The target was a YdhG-like domain-containing protein from Leptospira.

Target sequence: MPSPHRNQSNQNKWSQKYPLPSEEVSSYYFSVPQSMLDQLIQIRTLIYELAEADERIGMIQECLKWGEPSFLTPITKSGSTIRLAKVDDSMFGIYFNCKTTIAQEIAIQFPELNCDGKRALNFSTNQKIPKTKLIVCLKKALLYHKRKFQIDKEI

Starting binder sequence: SLSEALKAIIRELTPLLKKLEKNVTPERWEESVNKVREFFSIKISQSKGKDAAYLEDKAKSFEIFLNPVSVQMYLKVMIKTFQKKLQ

The predicted pose of the binder on its target:
């Protein structure tokens, strides 16, 4: 089937390549405003792509934690959990475990991002996703225990 | 009203879901997607203000969700979402 597939392939490919794991997770994504859905899907796709590109991360488990999409690394145990959540109709966030250094590192490294330095990296639904900076932030979480382990091993 | 529009959409989607649960073919998938688009288009044109905006938002979300092999999951999710909105 030719053409319209070309113009919508990225939207369709995200759901074919990285299927949503359950009705519960799918219901969360469908419930948010559409412009926010586009942005959450971009971030979700980055998480899966990073794991696919780096064996140290391994398989991603996506499930609801406290009713919100969460991303775990259960096989490798390389990462600290990433959570995505709507804050309100105009804002969403990426959340990291507050007992890690991840949000603090993000706030120091990227002071232009809206990170509280404790757990939350927030975005407006109007703002373009800063993909290159976000990949760095996501890797901090996805490899948190491998990076920390390698630092200890070198010492 | 948005309530009447959502009830009408749920009523139209329910038999589509039942047909797809029995037998999924590329033709039935395309037919179902086109019917969903038609239902949204009709109800959006009959709605105003925030109600039309909500329906437009969800029609766009449906287009993002489309997957050739899983439309029945998206119909279920859509029905569930609209049932919650009606509460």
């Amino acid at each position: 089937m030719p053409s319209p597939h070309r113009n919508q392939s990225n939207q369709n490919k995200w759901s074919q390549k990285y299927p949503l794991p359950s009705e519960e997770v799918s219901s969360y994504y469908f419930s948010v405003p559409q412009s926010m859905l586009d942005q959450l899907i971009q971030i979700r796709t980055l998480i899966y792509e990073l794991a696919e590109a780096d064996e140290r991360i391994g398989m991603i488990q996506e499930c609801l934690k406290w009713g919100e999409p969460s991303f775990l690394t259960p096989i490798t145990k390389s990462g600290s959990t990433i959570r995505l959540a709507k804050v309100d109709d105009s804002m969403f966030g990426i959340y990291f475990n507050c007992k890690t250094t991840i949000a603090q590192e993000i706030a120091i490294q990227f002071p232009e991002l809206n990170c509280d330095g404790k757990r939350a990296l927030n975005f407006s639904t109007n703002q373009k996703i800063p993909k290159t900076k976000l990949i760095v932030c996501l890797k901090k979480a996805l490899l948190y225990h491998k990076r920390k382990f390698q630092i200890d091993k070198e010492i | 009203s948005l309530s009447e529009a959502l009830k009408a959409i749920i009523r139209e989607l329910t038999p589509l879901l039942k047909k797809l649960e029995k037998n999924v073919t590329p033709e039935r998938w395309e037919e179902s997607v086109n019917k969903v688009r038609e239902f949204f288009s009709i109800k959006i044109s009959q709605s105003k203000g925030k109600d039309a905006a909500y329906l437009e938002d969800k029609a766009k979300s449906f287009e993002i969700f489309l997957n050739p092999v899983s439309v029945q999951m998206y119909l279920k999710v859509m029905i569930k979402t609209f049932q919650k909105k009606l509460q």

Every structure and outcome here reflects a computed prediction of the interface, and none was measured in the lab.

## Step 1: P68Y

P68Y replaced the binder's Pro68, which rested against target Gln16 from helix 3. The binder bearing it was predicted to stick to the target worse than the starting design. The variant could not be placed reliably on the target, so no contacts explained why tyrosine fared poorly in this background. The starting design remained the current lead.

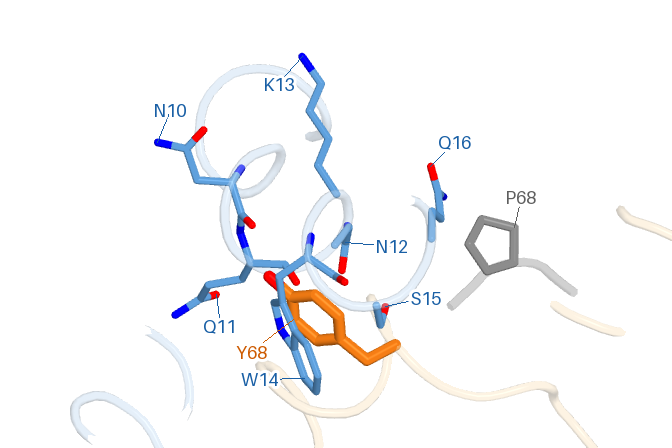
P68Y laid onto the earlier pose near target Trp14, Ser15 and Gln16, with the old side chain gray, the new one orange and target residues blue. Throughout, dashed lines are the polar contacts of just the one model drawn; some don't hold up in repeat predictions, and the text doesn't count them.

## Step 2: Y74E

Y74E put glutamate in helix 4, where the binder's Tyr74 only grazed target Ser15 and Leu20. With this change, the target was expected to be held far more weakly. No dependable binding pose emerged. Since tyrosine had touched the target so lightly, the cost may have come from putting a charge in a partly buried site. The change was dropped.

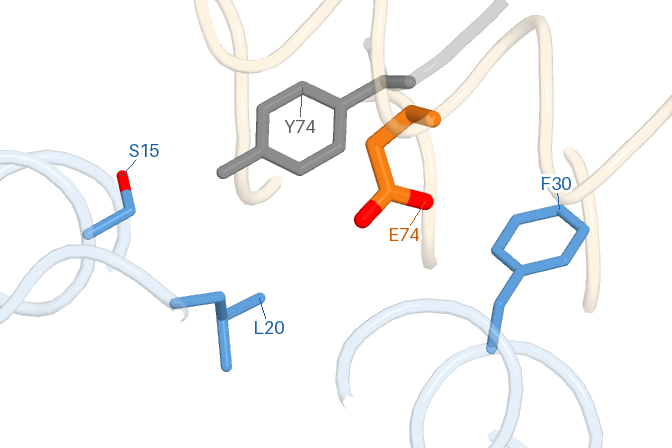
Y74E laid onto the earlier pose, with target Ser15, Leu20 and Phe30.

## Step 3: F65M

F65M exchanged the binder's Phe65, in helix 3, whose ring sat among target Ser26, Tyr29, Phe30 and Leu37. Predicted binding after the change was greatly improved. Met65 kept those partners and added target Leu20. Binder Ile64 also reached target Asp38 and Ile41, and the backbone of binder Glu63 hydrogen-bonded to target Ser15. A flexible nonpolar chain probably fitted this hydrophobic patch better than a rigid ring. This variant became the current lead.

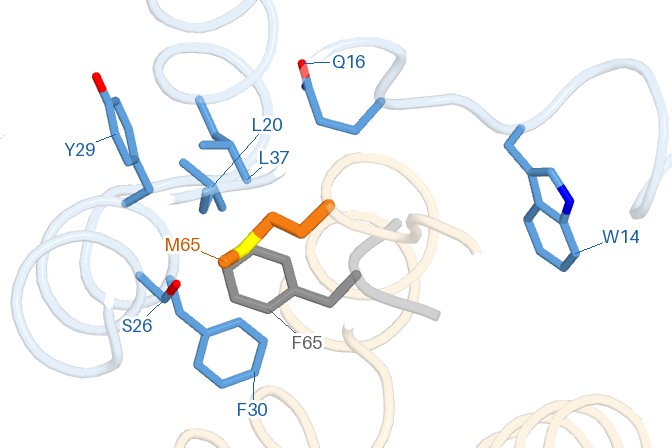
F65M among target Leu20, Ser26, Tyr29, Phe30 and Leu37.

## Step 4: K60R and M73S

K60R altered binder Lys60, which lay against target Gln34, and M73S shortened Met73, which touched target Leu20, Ser22, Glu23 and Ser26. Computed affinity turned out lower than the current lead's. Arg60 added a hydrogen bond to Gln34, while Ser73 made only a hydrogen bond to Glu23. The binder shifted and lost other contacts, including that of its Trp29 with target Trp14. Giving up methionine's broad packing was a plausible cause, but neither change was tested alone. Both were discarded.

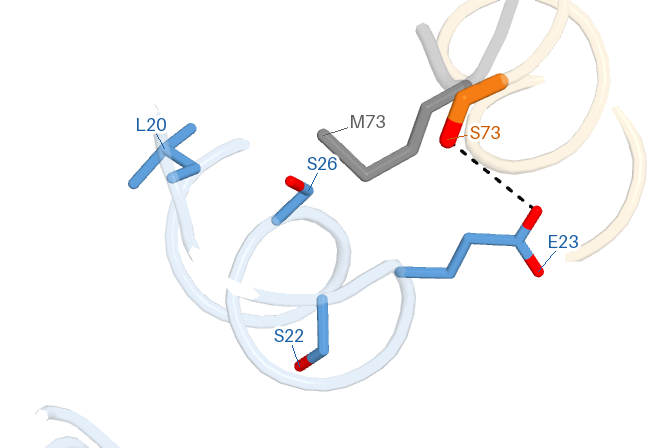
M73S beside target Leu20, Ser22, Glu23 and Ser26.

## Step 5: E30L and L66H

E30L replaced binder Glu30, a helix 2 residue with no consistent target partner. L66H replaced Leu66, which leaned on target Trp14 and shared a backbone hydrogen bond with target Gln16. The binder carrying both was predicted to stick less well than the current lead. Leu30 found no lasting partner either, His66 merely brushed target Lys13, and binder Met65 lost target Leu20. The more polar histidine may have been a poor match for Trp14, though an effect of E30L could not be excluded. Neither was kept.

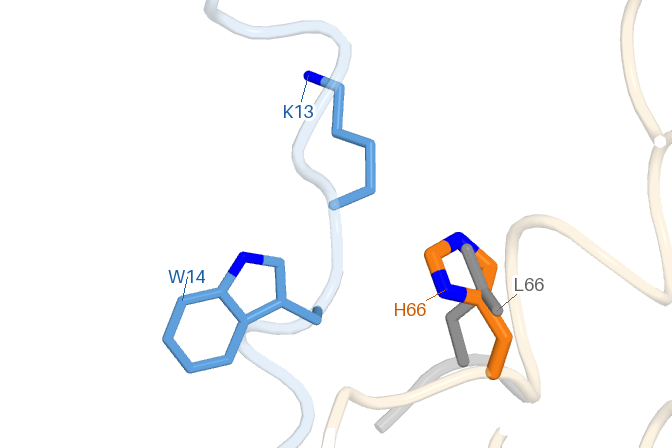
L66H near target Lys13 and Trp14.

## Step 6: T81H

T81H enlarged binder Thr81, which met target Phe30 from helix 4. With histidine there, the target was expected to be held more tightly. His81 retained Phe30 and extended to target Ser31, although binder Lys76 stopped packing against target Glu23. The larger side chain probably covered more of the target helix. The change joined F65M in the current lead.

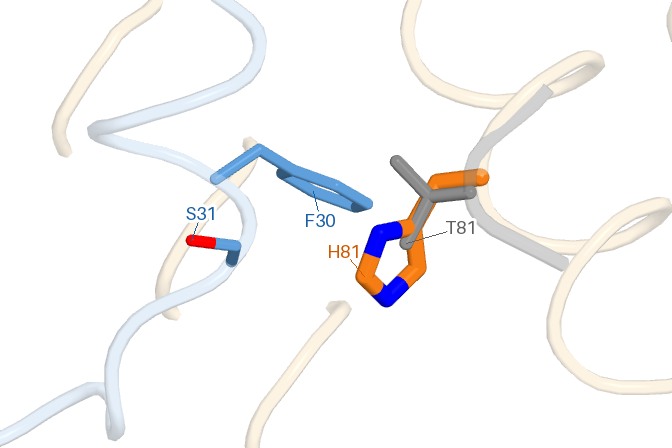
T81H beside target Phe30 and Ser31.

## Step 7: P68Y and Y74L

P68Y came up again, now paired with Y74L. In the current lead, Pro68 contacted target Trp14 and Tyr74 contacted target Phe30. Modelled binding after these changes was improved. In a shifted pose, Tyr68 lay against target Leu20 and Ile41 and made a backbone-to-backbone hydrogen bond with Leu20, while Leu74 hardly reached Phe30. The backbone of binder Val69 bonded to target Gln16 and Lys76 regained target Glu23, though some contacts gained in step 3 disappeared.

The contrast with step 1 suggested that tyrosine's value depended on its surroundings. The smaller Leu74 or the earlier changes might have let it settle, so neither new change could be credited alone. Both entered the current lead.

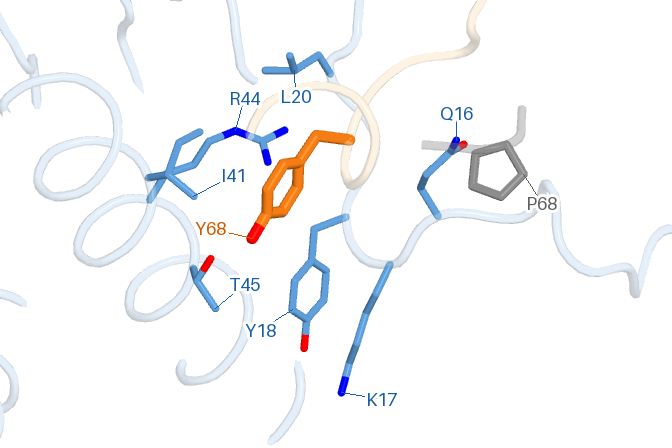
P68Y with the old binder laid onto the new pose, near target Tyr18, Leu20, Ile41 and Arg44.

## Step 8: M78I

M78I introduced a branched side chain at binder Met78, a neighbor of target Phe30. Predicted affinity came out about the same. Ile78 still touched Phe30, though binder Phe82 no longer did. Either nonpolar residue seemed adequate beside the ring, and the current lead kept Met78.

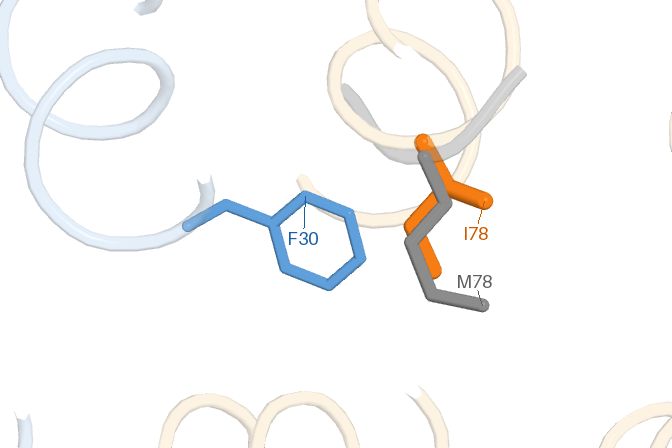
M78I next to target Phe30.

## Step 9: L74K

L74K placed lysine at binder Leu74, which had only a glancing contact with target Phe30. The resulting binder was predicted to stick far worse than the current lead. Its position on the target could not be modelled with confidence. Together with step 2, this suggested that the site tolerated neither sign of charge, perhaps because it was shielded from water near the hydrophobic interface. Leu74 stayed.

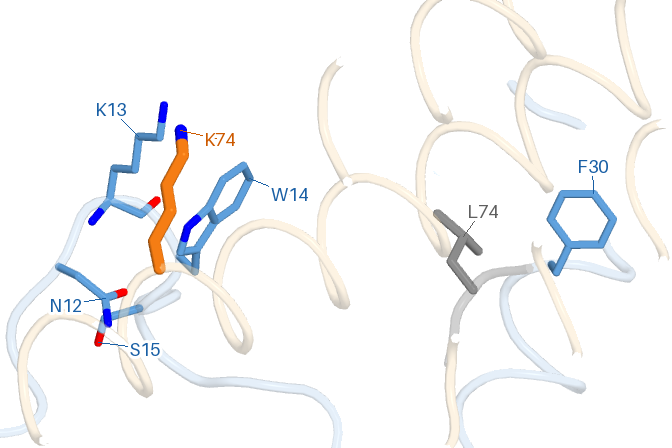
L74K laid onto the earlier pose, with target Lys13, Trp14, Ser15 and Phe30.

## Step 10: D57N

D57N neutralized binder Asp57, which touched target Pro33 and Gln34 and hydrogen-bonded to the Gln34 backbone. With the change in place, the target was expected to be held about equally tightly. Asn57 preserved the bond and packing with Gln34 but lost Pro33, and binder Lys58 lost its bond to the backbone of target Val32. Accepting a hydrogen bond apparently mattered more here than carrying a charge. The current lead retained Asp57.

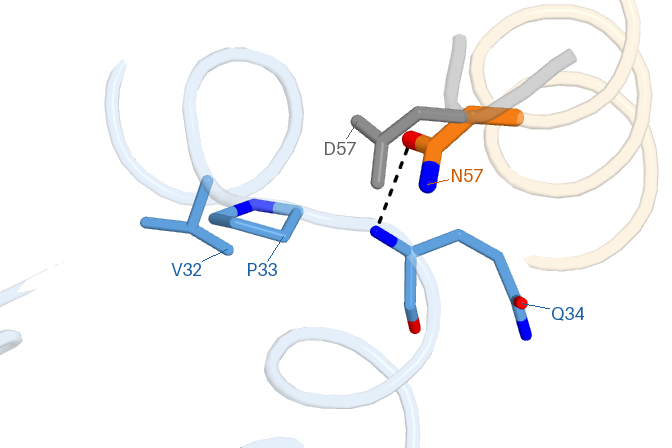
D57N beside target Val32, Pro33 and Gln34.

## Step 11: K60H and S61M

K60H and S61M altered adjacent binder residues in helix 3: Lys60, against target Gln34, and Ser61, against target Phe30. Predicted binding after the pair was reduced. His60 hydrogen-bonded to Gln34, and Met61 spread over target Phe30, Gln34 and Leu37, but binder Lys58 lost its bonds to the target backbone at Phe30 and Val32. Extra bulk at position 61 may have pushed this part of the helix away, although K60H could have contributed. The pair was set aside.

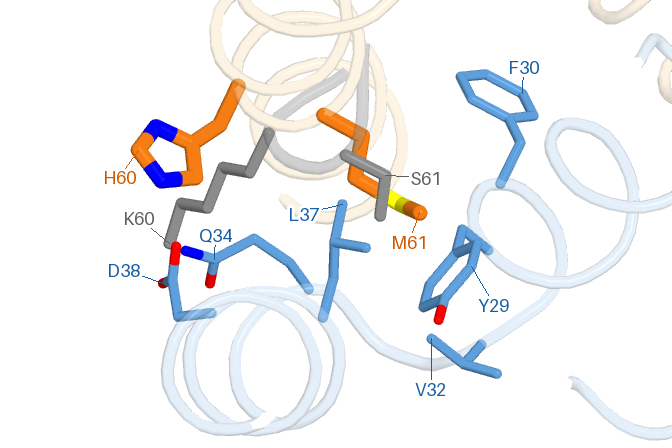
S61M and K60H with target Phe30, Val32, Gln34 and Leu37.

## Step 12: S61F and N67E

S61F put an aromatic ring at binder Ser61, next to target Phe30, and N67E replaced Asn67, which skimmed target Gln16 and Lys17. Computed affinity proved far lower. Phe61 contacted target Phe30, Val32, Pro33, Gln34 and Leu37, but binder Asp57 lost its packing and its bond to the Gln34 backbone. Glu67 stayed as peripheral as asparagine had been. As in step 11, a larger residue at 61 seemed to displace a neighboring polar anchor, though the new charge at 67 was not tested separately. The current lead stood.

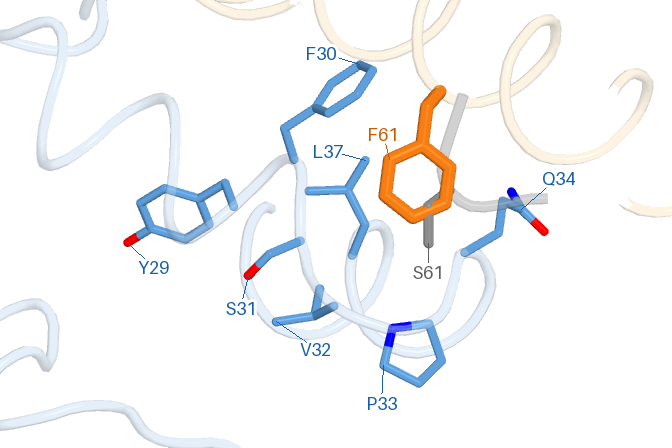
S61F among target Phe30, Val32, Pro33, Gln34 and Leu37.

## Step 13: I64Q

I64Q gave a polar tip to binder position 64, where isoleucine sat against target Gln34, Leu37 and Asp38. This binder was predicted to stick about as well as the current lead. Gln64 hydrogen-bonded to Gln34 and Asp38 and lay along target Leu37, Asp38 and Ile41. The new bonds probably just repaid the cost of taking an amide out of water. Ile64 was retained.

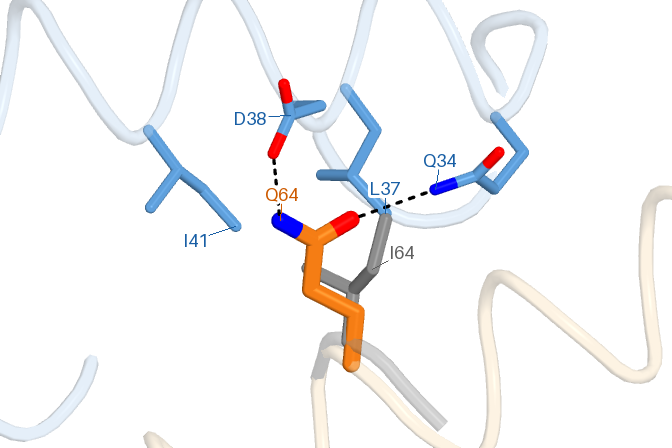
I64Q with target Gln34, Leu37, Asp38 and Ile41.

## Step 14: M73I

M73I swapped binder Met73, which by then touched only target Glu23. The expected hold on the target was about as tight as before. Ile73 made the same contact, suggesting that another nonpolar side chain of similar size could serve. The change was not carried forward.

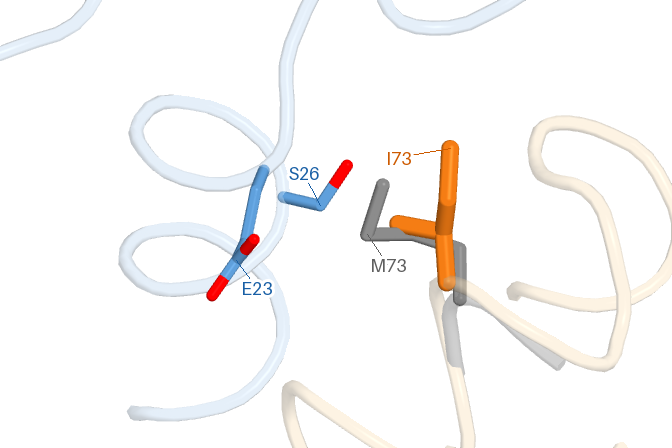
M73I near target Glu23 and Ser26.

## Step 15: H81L

H81L replaced binder His81, which covered target Phe30 and Ser31. Modelled binding afterwards was essentially unchanged. Leu81 reached the same residues, while contacts elsewhere were traded: binder Leu74 closed on Phe30, for example, as Phe82 left it. Histidine's advantage over threonine therefore probably came from reach more than polarity. His81 stayed.

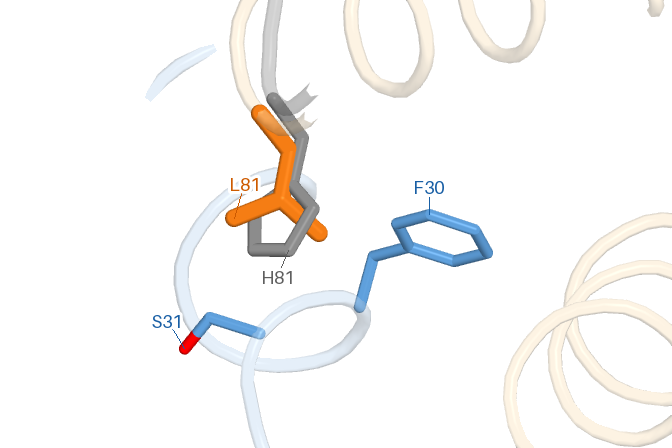
H81L beside target Phe30 and Ser31.

## The final design

The best design overall was the lead from step 7, carrying F65M, P68Y, Y74L and T81H. It was predicted to bind far better than the start, with a confidently modelled interface.

Final binder sequence: SLSEALKAIIRELTPLLKKLEKNVTPERWEESVNKVREFFSIKISQSKGKDAAYLEDKAKSFEIMLNYVSVQMLLKVMIKHFQKKLQ

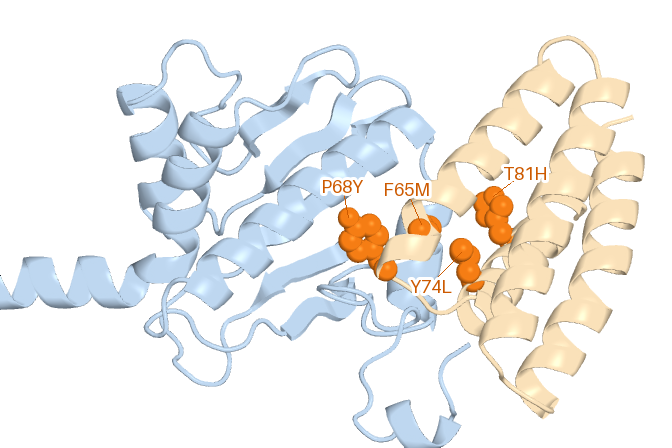
The whole final complex, with the target pale blue, the binder pale orange and the side chains that differ from the start as orange spheres.

## What the target wanted from a binder

The predictions favored nonpolar coverage of target Phe30 and its neighbors by binder helices 3 and 4. Methionine at binder position 65, among target Ser26, Tyr29, Phe30 and Leu37, gave the clearest gain. Binder Val77, Phe82 and methionine or isoleucine at 78 surrounded Phe30, and position 81 did best with enough reach for target Ser31, whether from histidine or leucine. Binder Tyr68 extended the interface to target Leu20 and Ile41, but was favored only in a design that also had Met65, Leu74 and His81.

Around that center, the favored designs kept a hydrogen-bond acceptor at binder position 57 for the backbone of target Gln34, and Lys58 for the backbone of target Phe30. In the final model, binder Lys76 and Lys80 formed salt bridges with target Glu23, while helix 2 met target Lys13 and Trp14. Binder position 64 accepted isoleucine or glutamine, and 73 accepted methionine or isoleucine.

The predictions argued most clearly against a charge at binder position 74. On the less certain evidence of paired changes, they also favored keeping 61 small and avoiding histidine at 66 and serine at 73.